# Fitting a nanobody around a tyrosine on a Listeria regulator

A tyrosine sits in a loop of the Listeria ArsR family transcriptional regulator, near a run of acidic residues and a helix with a hydrophobic patch. The starting nanobody was modelled against this site, and each trial altered the best design so far, called the reference. All structures and binding outcomes here were computed, with no laboratory measurement behind them.

Target sequence: MGLDKLISHYYIDPESNNVNYLRILTLVNELRIISKKQIKDFISFEKDLAKSTYDKVLSFLEDNYYIQRINDYRYGKSIIYYITKEGVHFLGSQYAVPNNPYYNIEHHLKINDMLIEGLRVLGNHPFLDSVISERRLVFEAKDAKDAKEAKGRIYKVPDFDFEFLSPAEEVDIIWHFEIELTLKSYTRYNKRIIPHYLNMLDNEYTSQDKIIYVVPTESIQNKLERIMAEIEASKQKKYTNFIIVHFNNYVEKLIELSQDIKTINGNEE

Starting nanobody: QLQLVESGGGLVQAGGSMRLSCAASRNISKFILGWHRQAPGKQRELVAKISKVGSAYADSVKGRFTISRDNTKNTVYLQMNSLKVEDTAVYYCAAFKRFTGALYWGQGTQVTVSS

The predicted pose of the binder on its target:
Amino acid sequence: MGLDKLISHYYIDPESNNVNYLRILTLVNELRIISKKQIKDFISFEKDLAKSTYDKVLSFLEDNYYIQRINDYRYGKSIIYYITKEGVHFLGSQYAVPNNPYYNIEHHLKINDMLIEGLRVLGNHPFLDSVISERRLVFEAKDAKDAKEAKGRIYKVPDFDFEFLSPAEEVDIIWHFEIELTLKSYTRYNKRIIPHYLNMLDNEYTSQDKIIYVVPTESIQNKLERIMAEIEASKQKKYTNFIIVHFNNYVEKLIELSQDIKTINGNEE
Amino acid sequence: QLQLVESGGGLVQAGGSMRLSCAASRNISKFILGWHRQAPGKQRELVAKISKVGSAYADSVKGRFTISRDNTKNTVYLQMNSLKVEDTAVYYCAAFKRFTGALYWGQGTQVTVSS
């Protein structure tokens, strides 16, 4: 089931009278910003709840200031929550308290949609072990000496990871998801974003990983593909594990790629 | 910062066995651990790696070398059996932290296999 793979680093007693409150609050803490509809989508991977139960739980969490609504006209029909300082502290979470709860709302909501669709395709995959949120990736990165020696530069992490453990391959494989909403400069792609991921694919410890770069338009997809072709020509190397996909083809591509994991176990090695 | 210190290297006759150890300065349970080697005049190469799923080996050492780890002692081992002269190299311990991409190296230990 998909939800537990996202929040499994927190123990939640399944027999607790508070299990619904703890699961929903843990989910909001994990993703920072999430809509009511998205909360229902995630919880439904385990067991859907009655509407009245969602309303009761969310009202309780909001009344205790553990979560708070975002009032933004662009999302006026959608109820969107964010995690508060009080919510982080109530969970005993080691995550940093968000400084600006309104930062990048559209991107957070799109990442959540891509996570939900990813779990619909992959959540029951026999080798899927864990799903790692951006928030957890940032938390893990803060302890790295190398990140501090980068002189305070924000460590770049994927928007989320799916970790697969294949006993037959005797290797762990991570799919790194980058969810793009807006075109970046050529220099940003060519000098920072793409080289970061290609260095990962060149590394003997992560060479089996995949980069799934999801883009909103064919124009952005074509630009990234041209930049990739230029880098591949310069390095005289092909990177078949750097995968650029349009939002409209996301689910279909994930289904295709999920067969590649099985193929690696049986056919492509 | 993670520090790695190798030990157990030295001189051994061909056909013999040797066990290398690598002590880490802190907990290694979240790392992929590896042994690399660099023979004279050659580039450094991965010999073996171990993750939470299992172990992988270079073709030249499969069946002869075994990587293992003891997370309670923060130590990774390389058991080397049926040693050949071509196994002569400086052996390096490495630790890779997947989510940060950080890669840490030991200073190396010399293994010399005599005929």

Numbering runs sequentially along each chain and follows no antibody scheme. Every residue mentioned with a number above 115 belongs to the target, and the rest to the binder.

## The base and tip of CDR3

The binder bearing p.Ala94Trp was predicted to stick far worse than the starting design. Ala94, at the base of CDR3, had only grazed target Tyr205, and with tryptophan there the nanobody could not be placed reliably. The large ring probably lacked room, and alanine stayed.

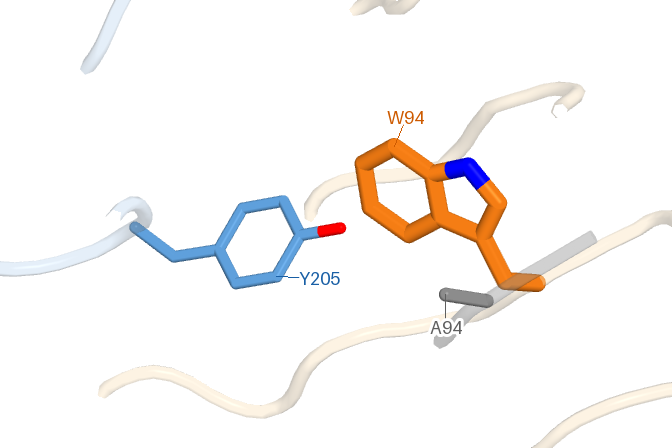
The p.Ala94Trp substitution beside target Tyr205, with the old side chain gray, the new one orange and the target blue. Throughout, dashed lines are the polar contacts of just the one model drawn; the text follows the consensus of the predictions, so the two can differ.

With p.Lys97Ser/p.Thr100Ile in place, the binder was predicted to outperform the reference, and both substitutions were carried forward. Lys97 had made no steady contact, while serine brushed target Ala144. Thr100 had rested on target Ala141 and Ala144, with a backbone hydrogen bond to Tyr155. Isoleucine lost that bond but packed against all three and Lys145. A more hydrophobic side chain plausibly suited this patch, though neither substitution was tested alone.

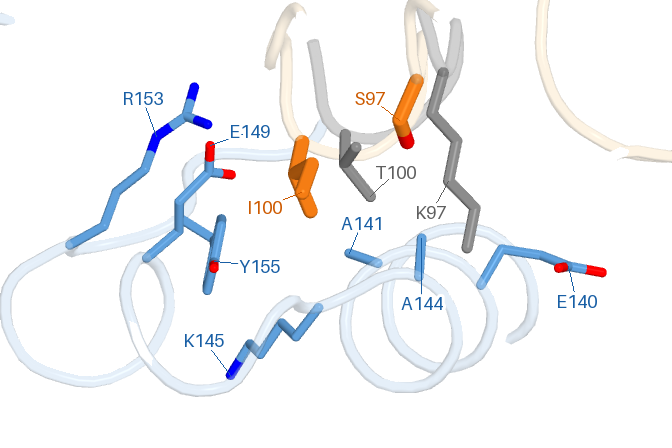
The p.Lys97Ser/p.Thr100Ile pair with target Ala141, Ala144, Lys145 and Tyr155.

## CDR2 and the acidic strands

In the model, p.Lys52Tyr pushed binding downward, so lysine remained. This CDR2 residue had formed salt bridges with target Asp129 and Glu163 while lying against Leu165. Tyrosine kept none of these contacts and merely skimmed Asp172. A neutral ring was apparently a poor replacement for a flexible, positive side chain among carboxylates.

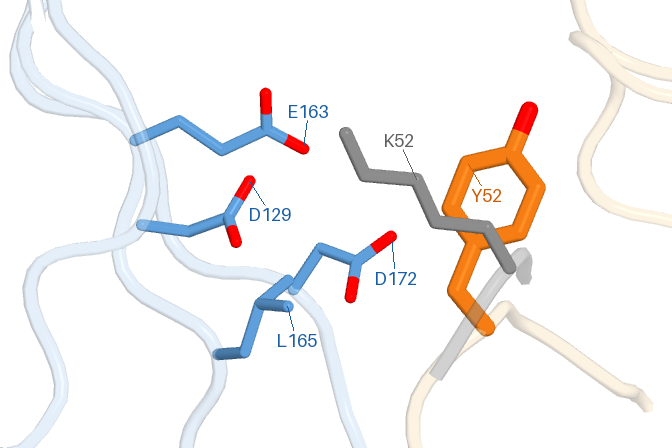
The p.Lys52Tyr substitution among target Asp129, Glu163, Leu165 and Asp172.

## CDR3 beside the helix

Predicted binding after p.Ile100Leu was about the same, and isoleucine was retained. Leucine still covered target Ala141, Ala144 and Lys145 but no longer packed against Tyr155. The helix surface seemed to accept either branching pattern.

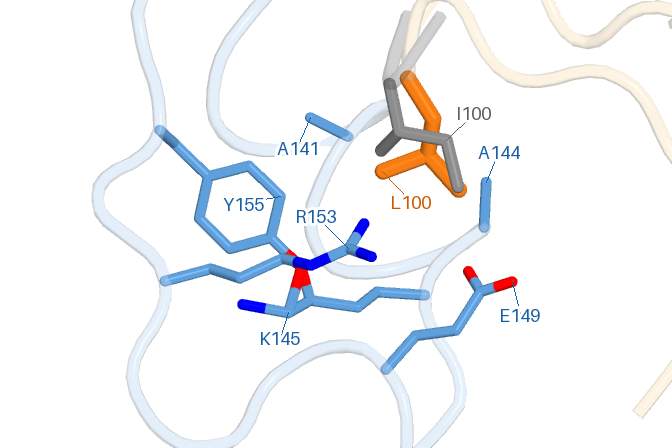
The p.Ile100Leu substitution with target Ala141, Ala144, Lys145 and Tyr155.

The expected effect of p.Gly101Ile was that binding became neither clearly stronger nor weaker. Glycine had no steady partner, whereas isoleucine reached target Met200. An added hydrophobic contact did not guarantee a gain, and the substitution was left behind.

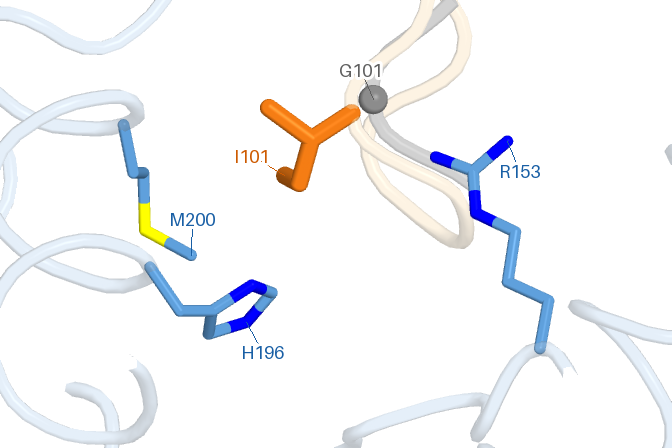
The p.Gly101Ile substitution near target Arg153, His196 and Met200.

## CDR1 and the target tyrosine

If p.Gly34Ile were made, the prediction said, binding would be severely compromised. Gly34 in CDR1 had lightly touched target Tyr205. Isoleucine pressed against that ring, but the binder's framework His36 lost both its hydrogen bond and its packing with Tyr205, and binder Leu46 lost target Glu204. Glycine, which stayed, probably left the space that let the tyrosine settle against the framework.

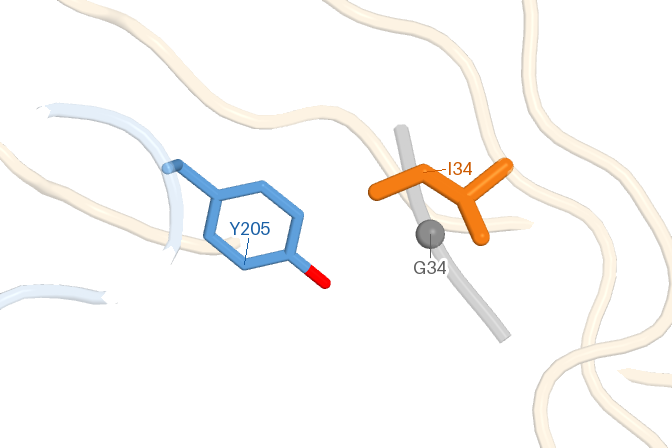
The p.Gly34Ile substitution next to target Tyr205.

## CDR3 between helix and strands

The binder carrying p.Phe99Ile was predicted to hold the target less well than the reference. Phenylalanine had lain against target Leu137 and Glu140, while isoleucine met Glu140 and Ala141. Binder Lys30 also lost its salt bridge to Glu140, and new contacts elsewhere, including one between binder Arg26 and target Asp146, evidently did not compensate. The ring's longer reach may have mattered, and it was kept.

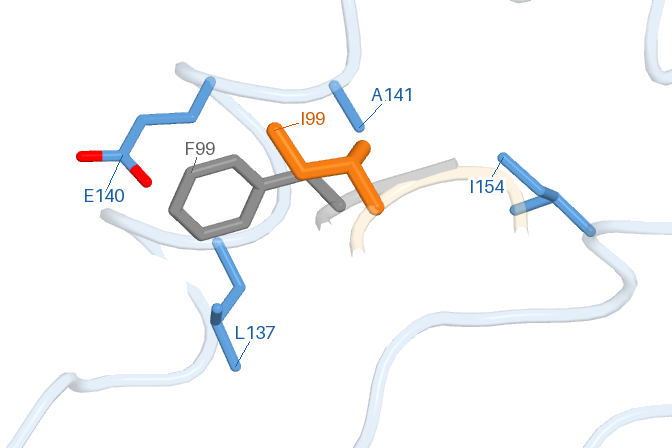
The p.Phe99Ile substitution with target Leu137, Glu140 and Ala141.

With p.Arg98Met in place, the modelled binder underperformed the reference. Arginine had combined packing against target Ile174 with a salt bridge to Asp161. Methionine preserved the packing but had no charge to offer, suggesting that the ion pair was valuable. Arg98 remained.

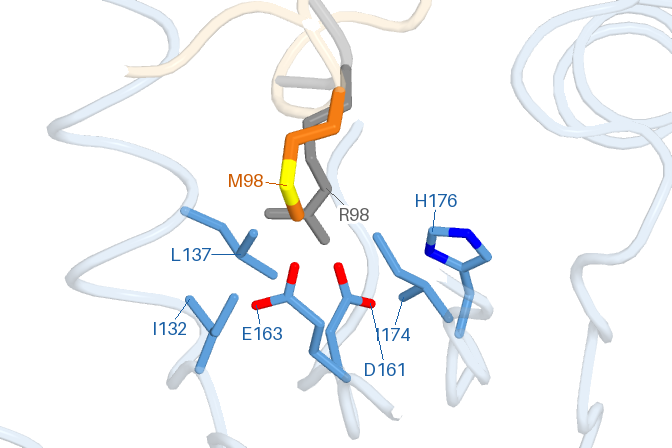
The p.Arg98Met substitution near target Asp161, Glu163 and Ile174.

## Across CDR2 and CDR3

The pair p.Gly54Arg/p.Leu103Trp drove predicted binding sharply downward and was dropped. In CDR2, Gly54 had just brushed target Glu170, whereas arginine hydrogen-bonded to the Ser166 backbone and lay across Pro167, Glu170 and Val171. In CDR3, tryptophan kept leucine's contact with target Tyr205 and added Asn203. However, the nanobody shifted, and its Ile100 came away from target Ala141 and Lys145. The extra bulk may have unseated it, but neither substitution could be blamed individually.

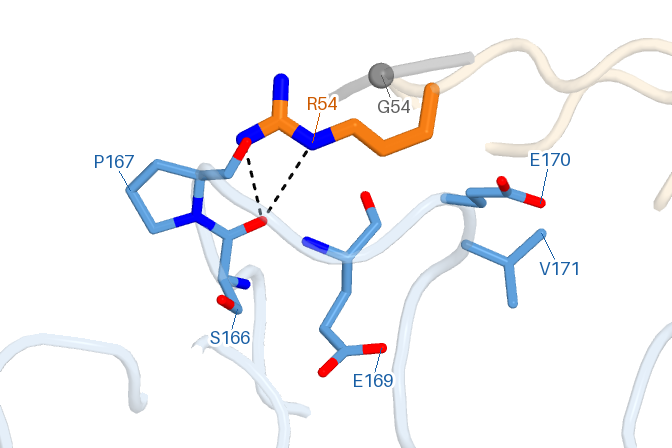
The p.Gly54Arg substitution with target Ser166, Pro167, Glu170 and Val171.

Computed binding after p.Lys52Arg was essentially unchanged, and the reference kept lysine. Arginine held the salt bridge to target Asp129 while giving up Glu163 and Leu165. Set beside the tyrosine result, this suggested that positive charge mattered more here than the exact set of partners.

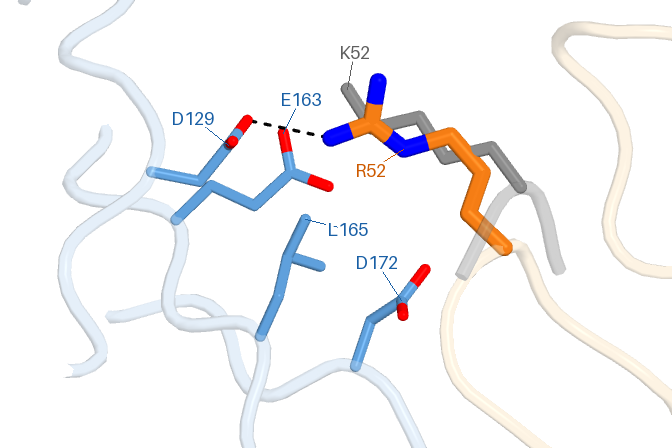
The p.Lys52Arg substitution among target Asp129, Glu163 and Leu165.

The predicted effect of p.Ala102Ser was that binding stayed roughly level, so it was not adopted. Neither side chain at this CDR3 position made a lasting contact with the target, which may explain why an added hydroxyl mattered little. Binder Ile100 lost its packing against target Tyr155 without apparent cost.

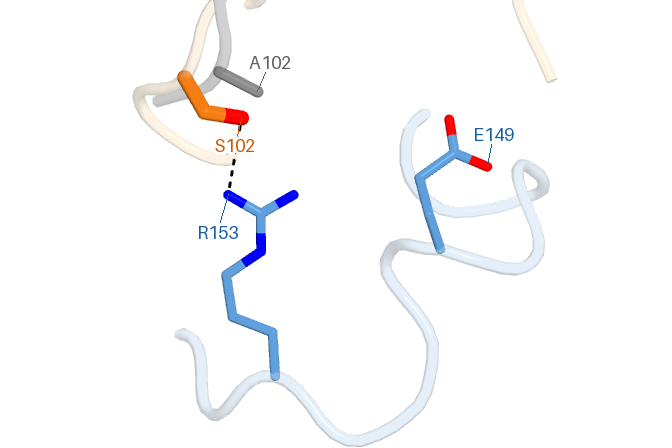
The p.Ala102Ser substitution near target Glu149 and Arg153.

Were p.Lys49Val/p.Phe96Leu made, binding would be expected to remain largely untouched. Lys49 in CDR2 had hydrogen-bonded to the target's Glu204 backbone and leaned on Tyr205, while valine only grazed Glu170 and Val171. In CDR3, leucine kept Phe96's contact with Tyr205 but lost Asn203 and Thr206. Gains elsewhere, including a hydrogen bond from binder Ser51 to the target's Glu170 backbone, may have balanced these losses. The reference stood.

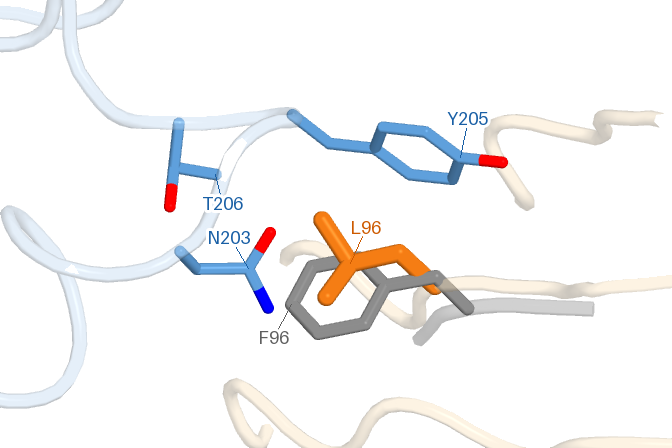
The p.Phe96Leu substitution with target Asn203, Tyr205 and Thr206.

## Along the target helix

The binder bearing p.Ile100Val/p.Tyr104Leu was predicted to stick about as well as the reference, which it did not replace. The shorter valine kept target Ala141 and Ala144 but lost Lys145 and Tyr155. Tyr104 had only skirted target Ala144 and Glu149, and leucine found no steady partner. The two alanines were thus common to every side chain tried at position 100.

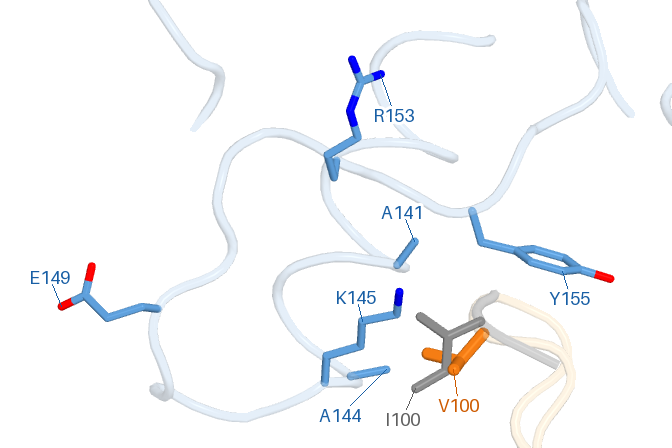
The p.Ile100Val substitution with target Ala141, Ala144, Lys145 and Tyr155.

With p.Lys30Arg in place, the binder was computed to fall short of the reference. Lys30 in CDR1 had packed against target Glu140 and formed a salt bridge with it. Arginine lost both interactions and ended up near target Arg136, where like charges would repel. Keeping the charge was apparently not enough once its position changed, and lysine stayed.

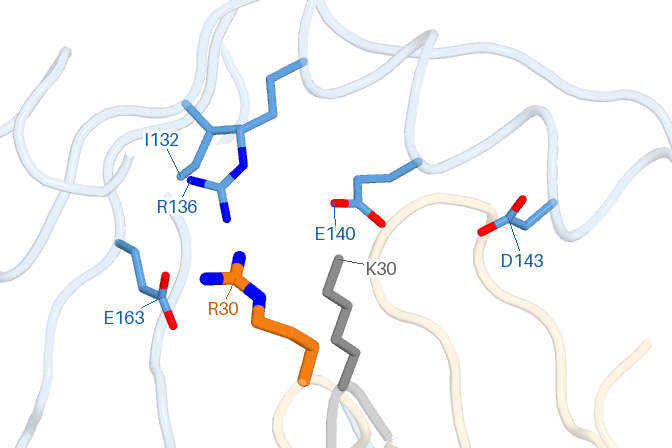
The p.Lys30Arg substitution near target Arg136 and Glu140.

## CDR2 and the acidic loop

In the prediction, p.Val53Arg pushed binding upward, and it joined the reference. Valine had packed against target Leu165 and Val171, while arginine retained only Leu165. These contacts did not explain the gain. General attraction to the acidic surroundings was one possibility, although no new salt bridge appeared.

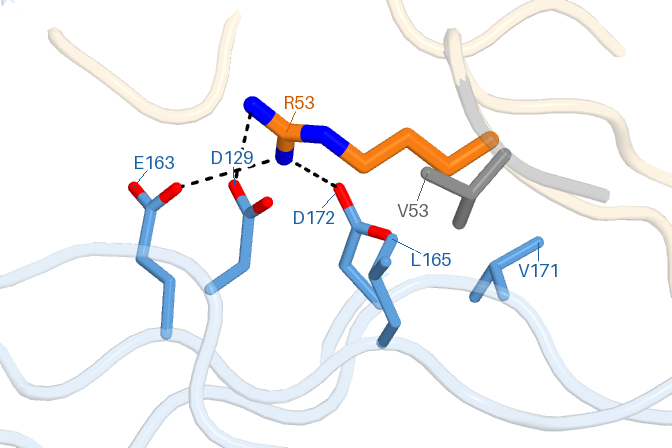
The p.Val53Arg substitution with target Glu163, Leu165, Val171 and Asp172.

The expected effect of p.Ser51Gly was stronger binding, and it too was kept. Serine had rested against target Val171, whereas glycine made only glancing contact with Val171 and Asp172. Its binder neighbor Lys52 gained packing against Asp172. Removing the side chain may have given CDR2 the room or flexibility to settle more closely.

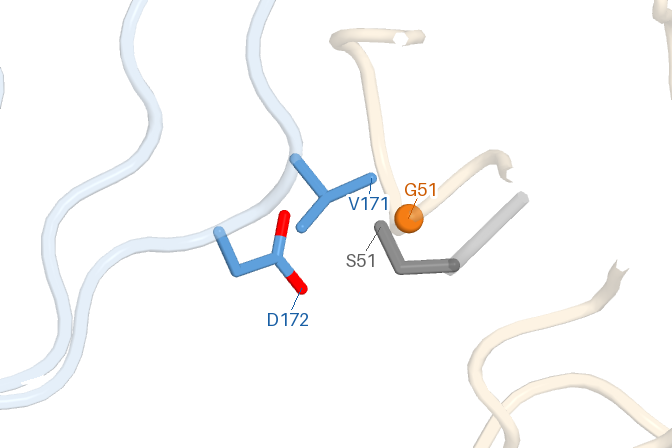
The p.Ser51Gly substitution beside target Val171 and Asp172.

## The whole interface

The best design overall carried p.Ser51Gly/p.Val53Arg/p.Lys97Ser/p.Thr100Ile. It was predicted to bind far better than the start, with a confidently modelled interface.

Final nanobody: QLQLVESGGGLVQAGGSMRLSCAASRNISKFILGWHRQAPGKQRELVAKIGKRGSAYADSVKGRFTISRDNTKNTVYLQMNSLKVEDTAVYYCAAFSRFIGALYWGQGTQVTVSS

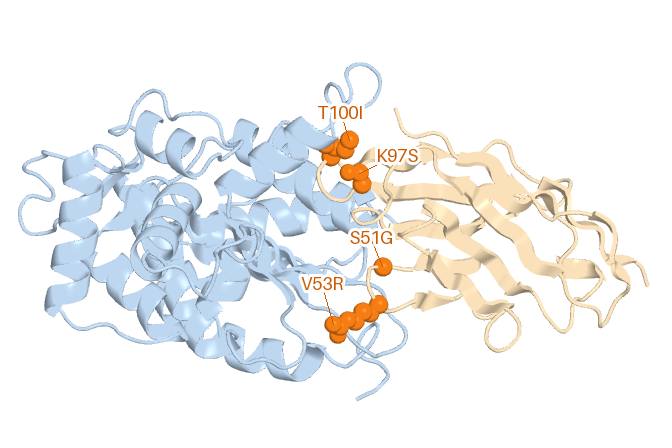
The final complex, with the target pale blue, the binder pale orange and side chains that differ from the start as orange spheres.

The predictions favored a binder that cradled target Tyr205 without crowding it. Binder Ile32, His36, Lys49, Phe96 and Leu103 surrounded the ring, although Lys49 and Phe96 could be exchanged together for valine and leucine. Small residues were preferred at 34 and 94.

Against the acidic surface, the models favored well-placed positive charges: lysine at 30 for target Glu140, lysine or arginine at 52 for Asp129, and arginine at 98 for Asp161. CDR2 also did better with arginine at 53 and glycine at 51. On the helix, the favored combination was phenylalanine at 99 and a branched hydrophobic residue at 100, accompanied by serine at 97.

The predictions argued against bulk at 34 or 94, enlarging 54 and 103 together, removing the charge at 52 or 98, trading the ring at 99 for isoleucine, and placing arginine at 30 beside the target's Arg136.